# Designing a minibinder for a Flavobacteriaceae protein disulfide-isomerase

The starting design is a 94-residue minibinder against a protein disulfide-isomerase from Flavobacteriaceae.

Target sequence: MVGQMKKLLFITFCMLFGTLQAQLWQENFDAAVALANEEDKPIILVFSGSDWCAPCIRLKRKVFDSDDFKNYASSHYVLYNADFPRKKKNQLPADKLDSHKSLAEKYNPRGHFPLVVIMDKQESVLGITSYSPRNTTKEYISLLNDFLK

Starting design: GNEVFMNKLAKGLSFDKLMKLIDKVVQTIDDMVIARTGIDDDELIALSYEEIAPNEWLITVEVSPRVFKSEKEAEEFEKELKEKIQKLYEEVKQ

The binder's strand 2 pairs with the target backbone at W52 and A54. Its helix 1 and an acidic loop face the target's basic R86–K89 loop. All structures and effects described here come from computer prediction, and none is confirmed by experiment. Each candidate mutates the running best binder and is compared with it.

## Candidate 1

Binder loop residue D40 packs against target K89 and forms a salt bridge with it. What does D40L do?

Result: Predicted binding is weaker, and the model finds no reliable placement. Leucine cannot pair with lysine's charge, which probably accounts for the loss.

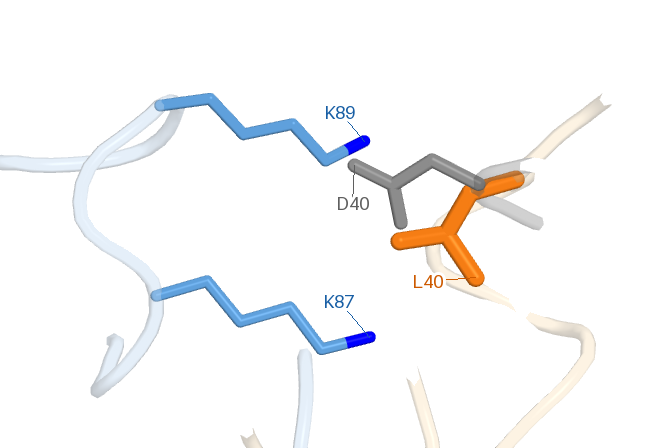
D40L near target K87 and K89, with the old side chain gray, the new one orange and target residues blue. The close-ups each come from a single predicted structure, whose polar contacts are dashed; the text follows the consensus of the predictions, so the two can differ.

## Candidate 2

D23 in helix 1 forms a salt bridge with target R86, while I45 in strand 2 rests against target K87. How do D23P and I45L fare together?

Result: The predicted effect is negative, leaving the pose uncertain. Proline may distort the helix, although neither mutation is tested alone.

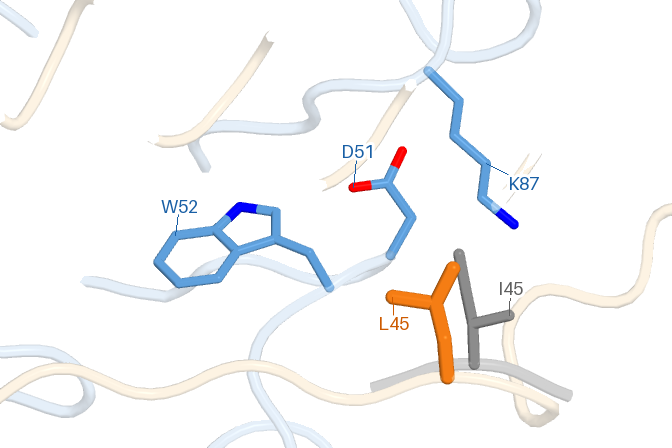
I45L beside target D51, W52 and K87.

## Candidate 3

In helix 1, V26 touches target W52 and R86, and D30 pairs with target K87. What follows from V26L with D30Y?

Result: The modelled interaction gets weaker, with no dependable pose. Two larger side chains may crowd the target's loop, but their effects cannot be separated.

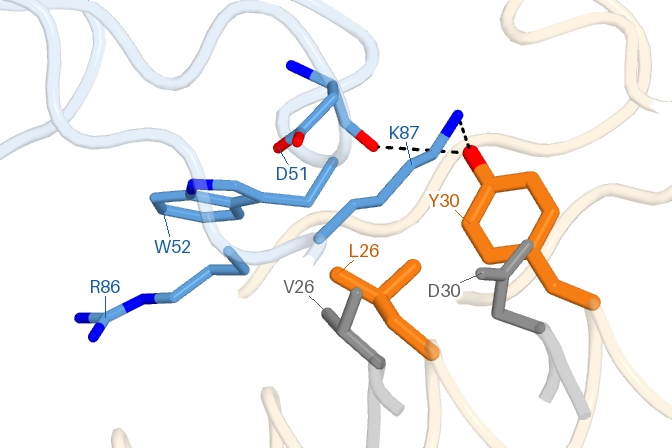
V26L and D30Y with target D51, W52, R86 and K87.

## Candidate 4

A46 in strand 2 lies against target A54. How does A46S affect the interface?

Result: It is predicted to be neutral and is not kept. Serine still touches target A54, suggesting that another small side chain fits without adding anything.

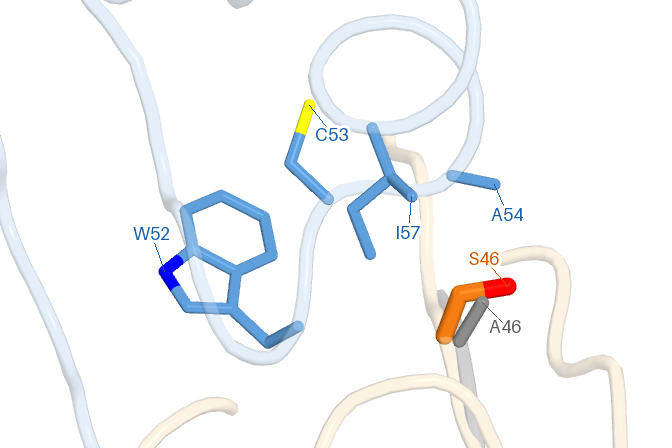
A46S near target W52, C53, A54 and I57.

## Candidate 5

F15 in helix 1 rests on target G111, and D30 forms a salt bridge with target K87. What happens with F15Y and D30N?

Result: Predicted binding is about the same, so the running best stands. Y15 hydrogen-bonds to the target's G111 backbone, while N30 touches target K87 without a salt bridge. Binder V26 loses target W52, and binder Q27 loses target K88. The gain and losses may cancel.

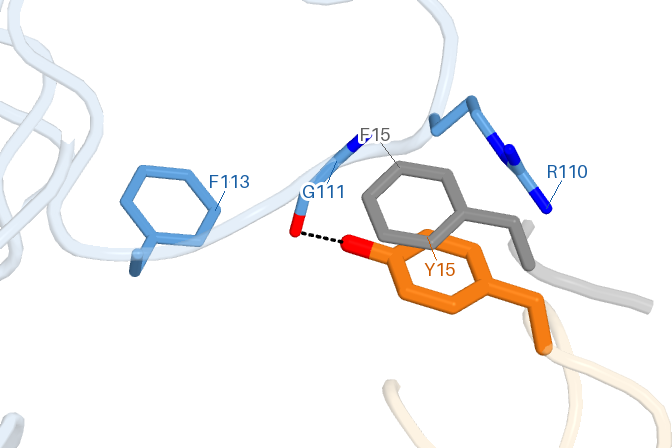
F15Y beside target R110, G111 and F113.

## Candidate 6

Loop residue D42 touches target D51 and forms salt bridges with target K87 and K89. What is the effect of D42P?

Result: The mutation is predicted to diminish binding, and the binder's placement becomes unclear. Proline removes the charge and restricts the backbone, and either could matter.

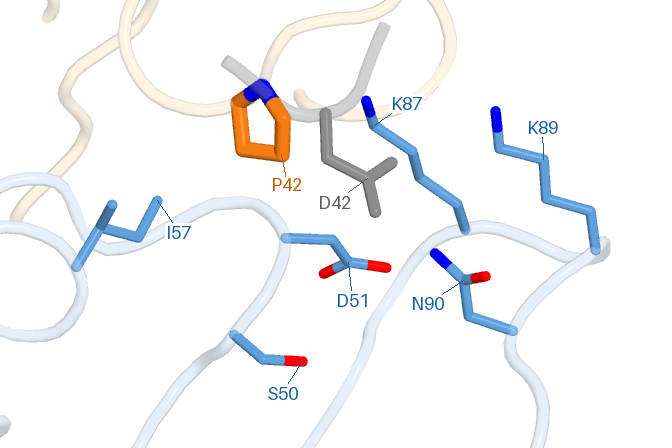
D42P among target D51, K87, K89 and N90.

## Candidate 7

P65 sits in a binder loop with no consistent target contact. How does P65S fare?

Result: The predicted effect is negligible, and the mutation is dropped. Serine makes no lasting contact either, as expected away from the interface.

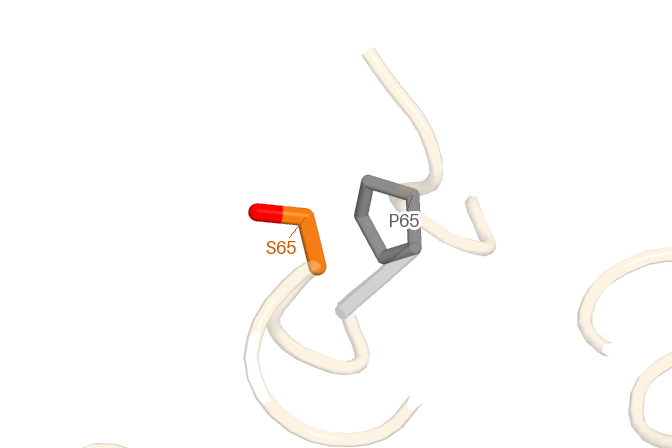
P65S, with no target residue near enough to draw.

## Candidate 8

L47 in strand 2 makes backbone hydrogen bonds with target W52 and A54, and also packs against W52. What does L47Y do?

Result: It is predicted to be deleterious, and no convincing pose emerges. An aromatic ring may fit poorly where the two backbones meet.

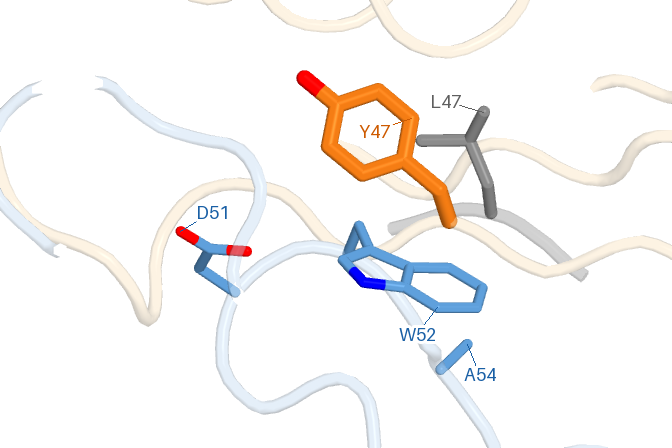
L47Y next to target D51, W52 and A54.

## Candidate 9

Y49 in strand 2 lies against target W52 and hydrogen-bonds to the target's G111 backbone. What follows from Y49W?

Result: Predicted binding is weaker, without a settled pose. Tryptophan is bulkier and lacks the hydroxyl, so it probably cannot reproduce tyrosine's contacts.

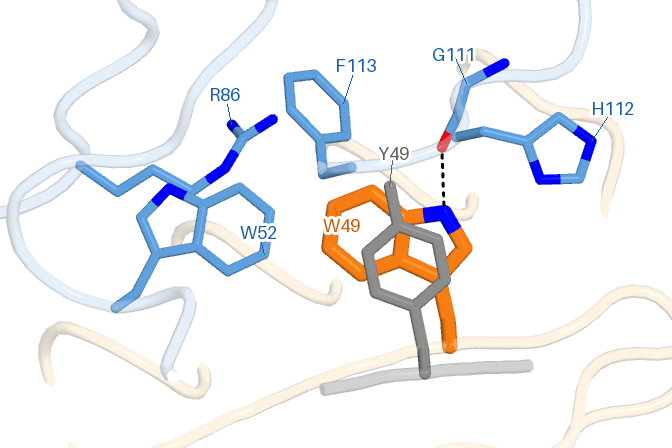
Y49W near target W52, R86, G111 and F113.

## Candidate 10

I22 in helix 1 and Y49 both touch target W52, with Y49 also bonding to target G111. How do I22P and Y49H fare?

Result: The modelled interaction gets weaker and the arrangement is unresolved. Proline could disrupt the helix, or histidine could be too short to replace tyrosine. This pair cannot tell us which.

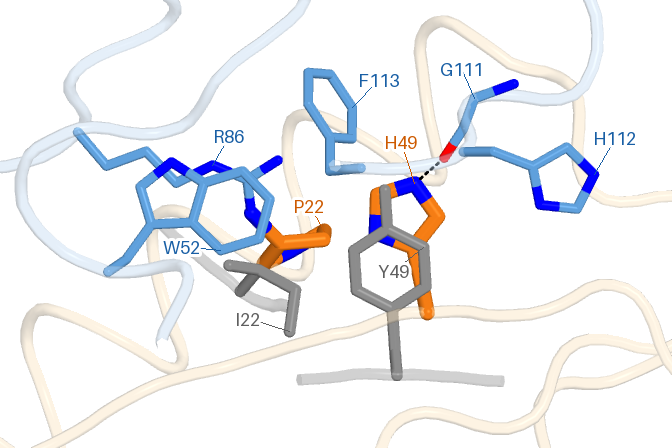
Y49H and I22P with target W52, R86 and G111.

## Candidate 11

I22 packs against target W52, and loop residue E43 forms a salt bridge with target R61. What happens with I22V and E43K?

Result: The predicted effect is negative, with no trustworthy placement. Lysine may repel target R61, and valine offers less packing surface, so both are plausible causes.

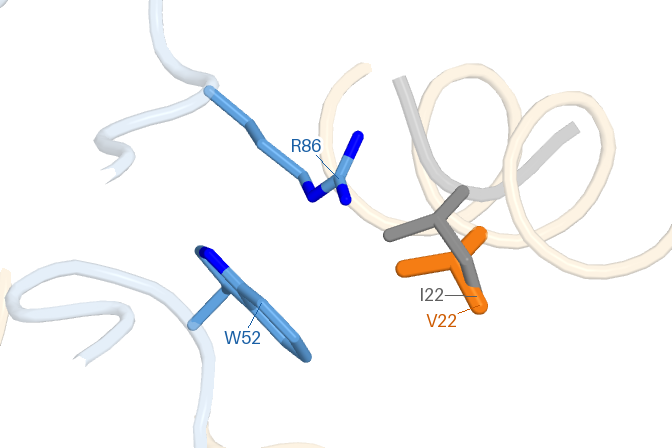
I22V beside target W52 and R86.

## Candidate 12

F15 in helix 1 contacts target G111. What is the effect of F15R?

Result: The change is predicted to be neutral and is not carried forward. R15 hydrogen-bonds to the target backbone at R110 and G111, while binder Q27 loses target K88. This position appears tolerant, and new hydrogen bonds alone do not guarantee a gain.

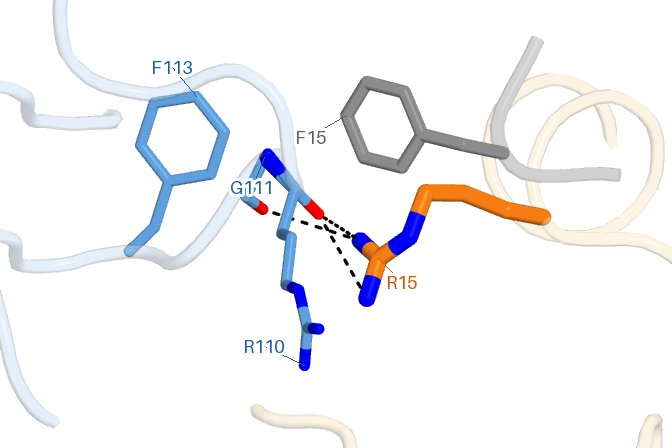
F15R near target R110, G111 and F113.

## Candidate 13

Q27 in helix 1 rests against target K88. What does Q27N do?

Result: Predicted binding is stronger, and this becomes the running best. N27 keeps that packing and hydrogen-bonds to the target backbone at R86 and K88. The shorter side chain probably holds its amide at a suitable distance from the loop.

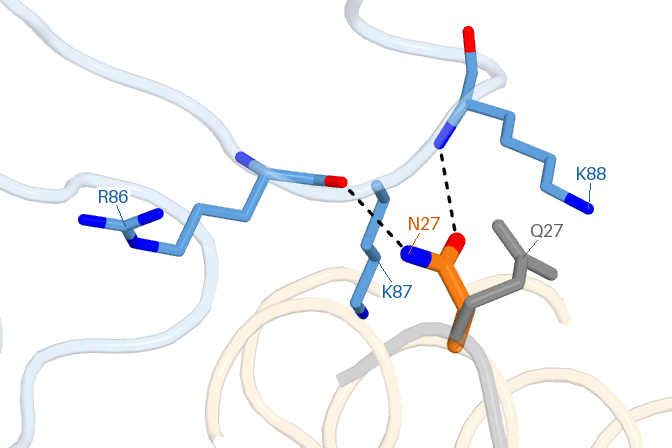
Q27N beside target R86, K87 and K88.

## Candidate 14

N27 now hydrogen-bonds to the target's R86 and K88 backbone and packs against K88. How does N27D fare?

Result: It is predicted to diminish binding, so N27 stays. D27 only grazes target R86. Elsewhere, binder V26 loses target K87, binder D42 lies near the like-charged target D51, and binder D40 gains a backbone hydrogen bond to target K89. Aspartate lacks asparagine's hydrogen-bond donor, which seems more valuable here than a complementary charge.

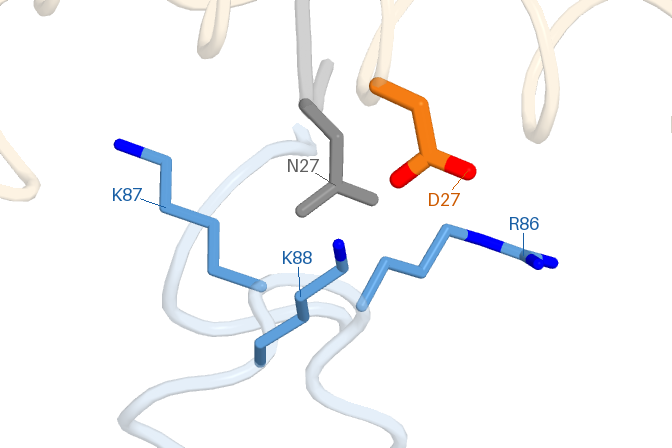
N27D beside target R86, K87 and K88.

## Candidate 15

D23 in helix 1 forms a salt bridge with target R86. What follows from D23S?

Result: The modelled interaction gets much stronger, and S23 joins N27 in the running best. Serine packs against target R86 in place of the salt bridge. A smaller side chain may let the arginine settle more comfortably, though the contacts do not explain so large a gain.

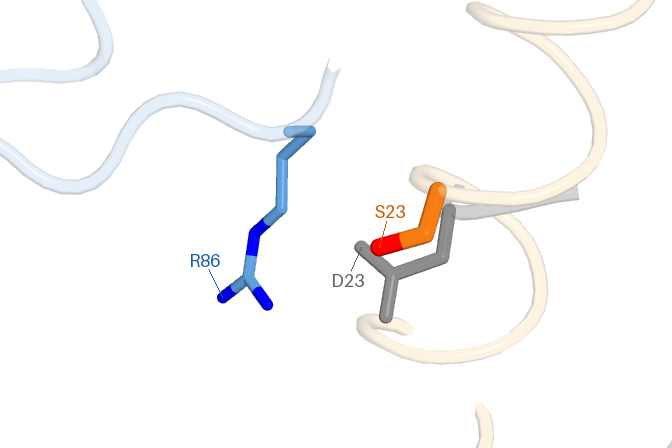
D23S next to target R86.

## Candidate 16

M19 in helix 1 packs against target W52 and R86. I45 in strand 2 now only brushes target D51, I57 and K87. What happens with M19N and I45G?

Result: Together they are predicted to boost binding greatly, and both are kept. N19 hydrogen-bonds to target R86 through backbone and side chain, while G45 just skims target D51. Binder I22 shifts from target W52 to R86, binder E43 gains packing on target I57, and binder L47 regains it on target W52. Polar bonding and reduced bulk could both help, and neither mutation can take sole credit.

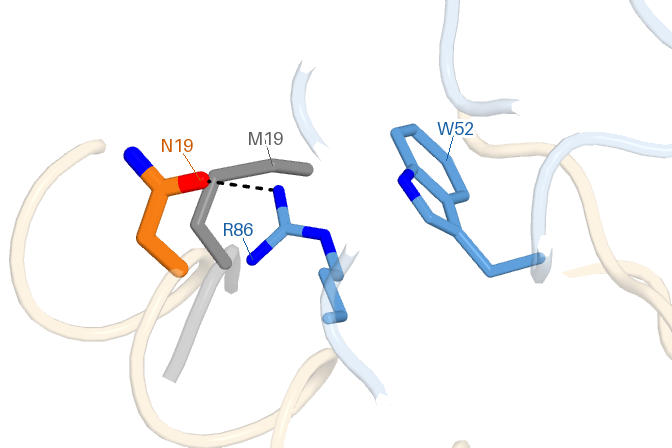
M19N near target W52 and R86.

## Candidate 17

L47 pairs with the target backbone at W52 and A54 and packs against W52. What is the effect of L47F?

Result: Predicted binding is much weaker, so leucine remains. F47 makes the same contacts, which leaves the drop unexplained. Together with L47Y, it suggests that aromatic rings suit this position poorly.

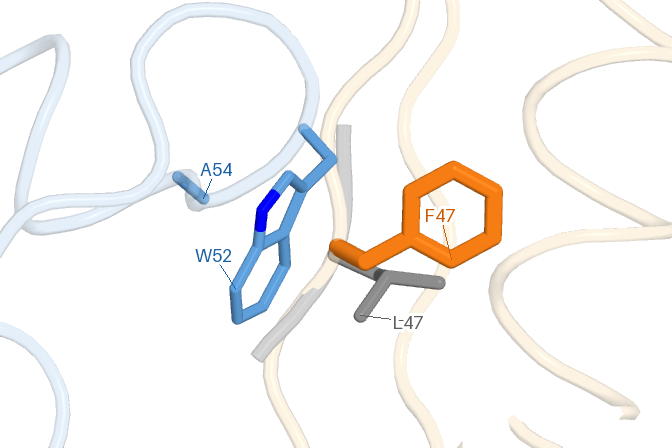
L47F beside target W52 and A54.

## What this target wants from a binder

The best design overall carries M19N, D23S, Q27N and I45G. Its interface is modelled with confidence, and its predicted binding is far stronger than that of the starting design.

Final design: GNEVFMNKLAKGLSFDKLNKLISKVVNTIDDMVIARTGIDDDELGALSYEEIAPNEWLITVEVSPRVFKSEKEAEEFEKELKEKIQKLYEEVKQ

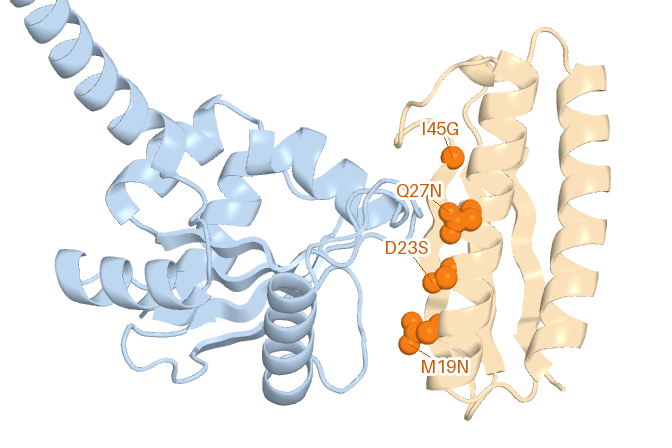
The final complex, with the target pale blue, the binder pale orange and side chains that differ from the start as orange spheres.

The predictions favor short, neutral hydrogen-bonding side chains on helix 1, facing the target's R86–K88 stretch. In the final model, binder N19 and S23 bond to target R86, and binder N27 bonds to the loop backbone. Binder I22 and V26 supply hydrophobic packing alongside them.

They also favor keeping the binder's acidic residues D40 and D42 opposite target K87 and K89. Binder D30 pairs with those lysines too, while binder E43 and E62 pair with target R61 and R58, although these three are never tested alone.

On strand 2, the modelled preference is for leucine at 47 and tyrosine at 49, both against target W52, with backbone pairing intact. A small residue suits position 46, and glycine at 45 is supported only together with N19. Binder positions 15 and 65 appear tolerant.

The predictions argue against aspartate at binder positions 23 and 27, aromatics at 47, tryptophan at 49, leucine at 40 and proline at 42. Proline in helix 1 and lysine at 43 are also suspect, but appear only in paired mutations.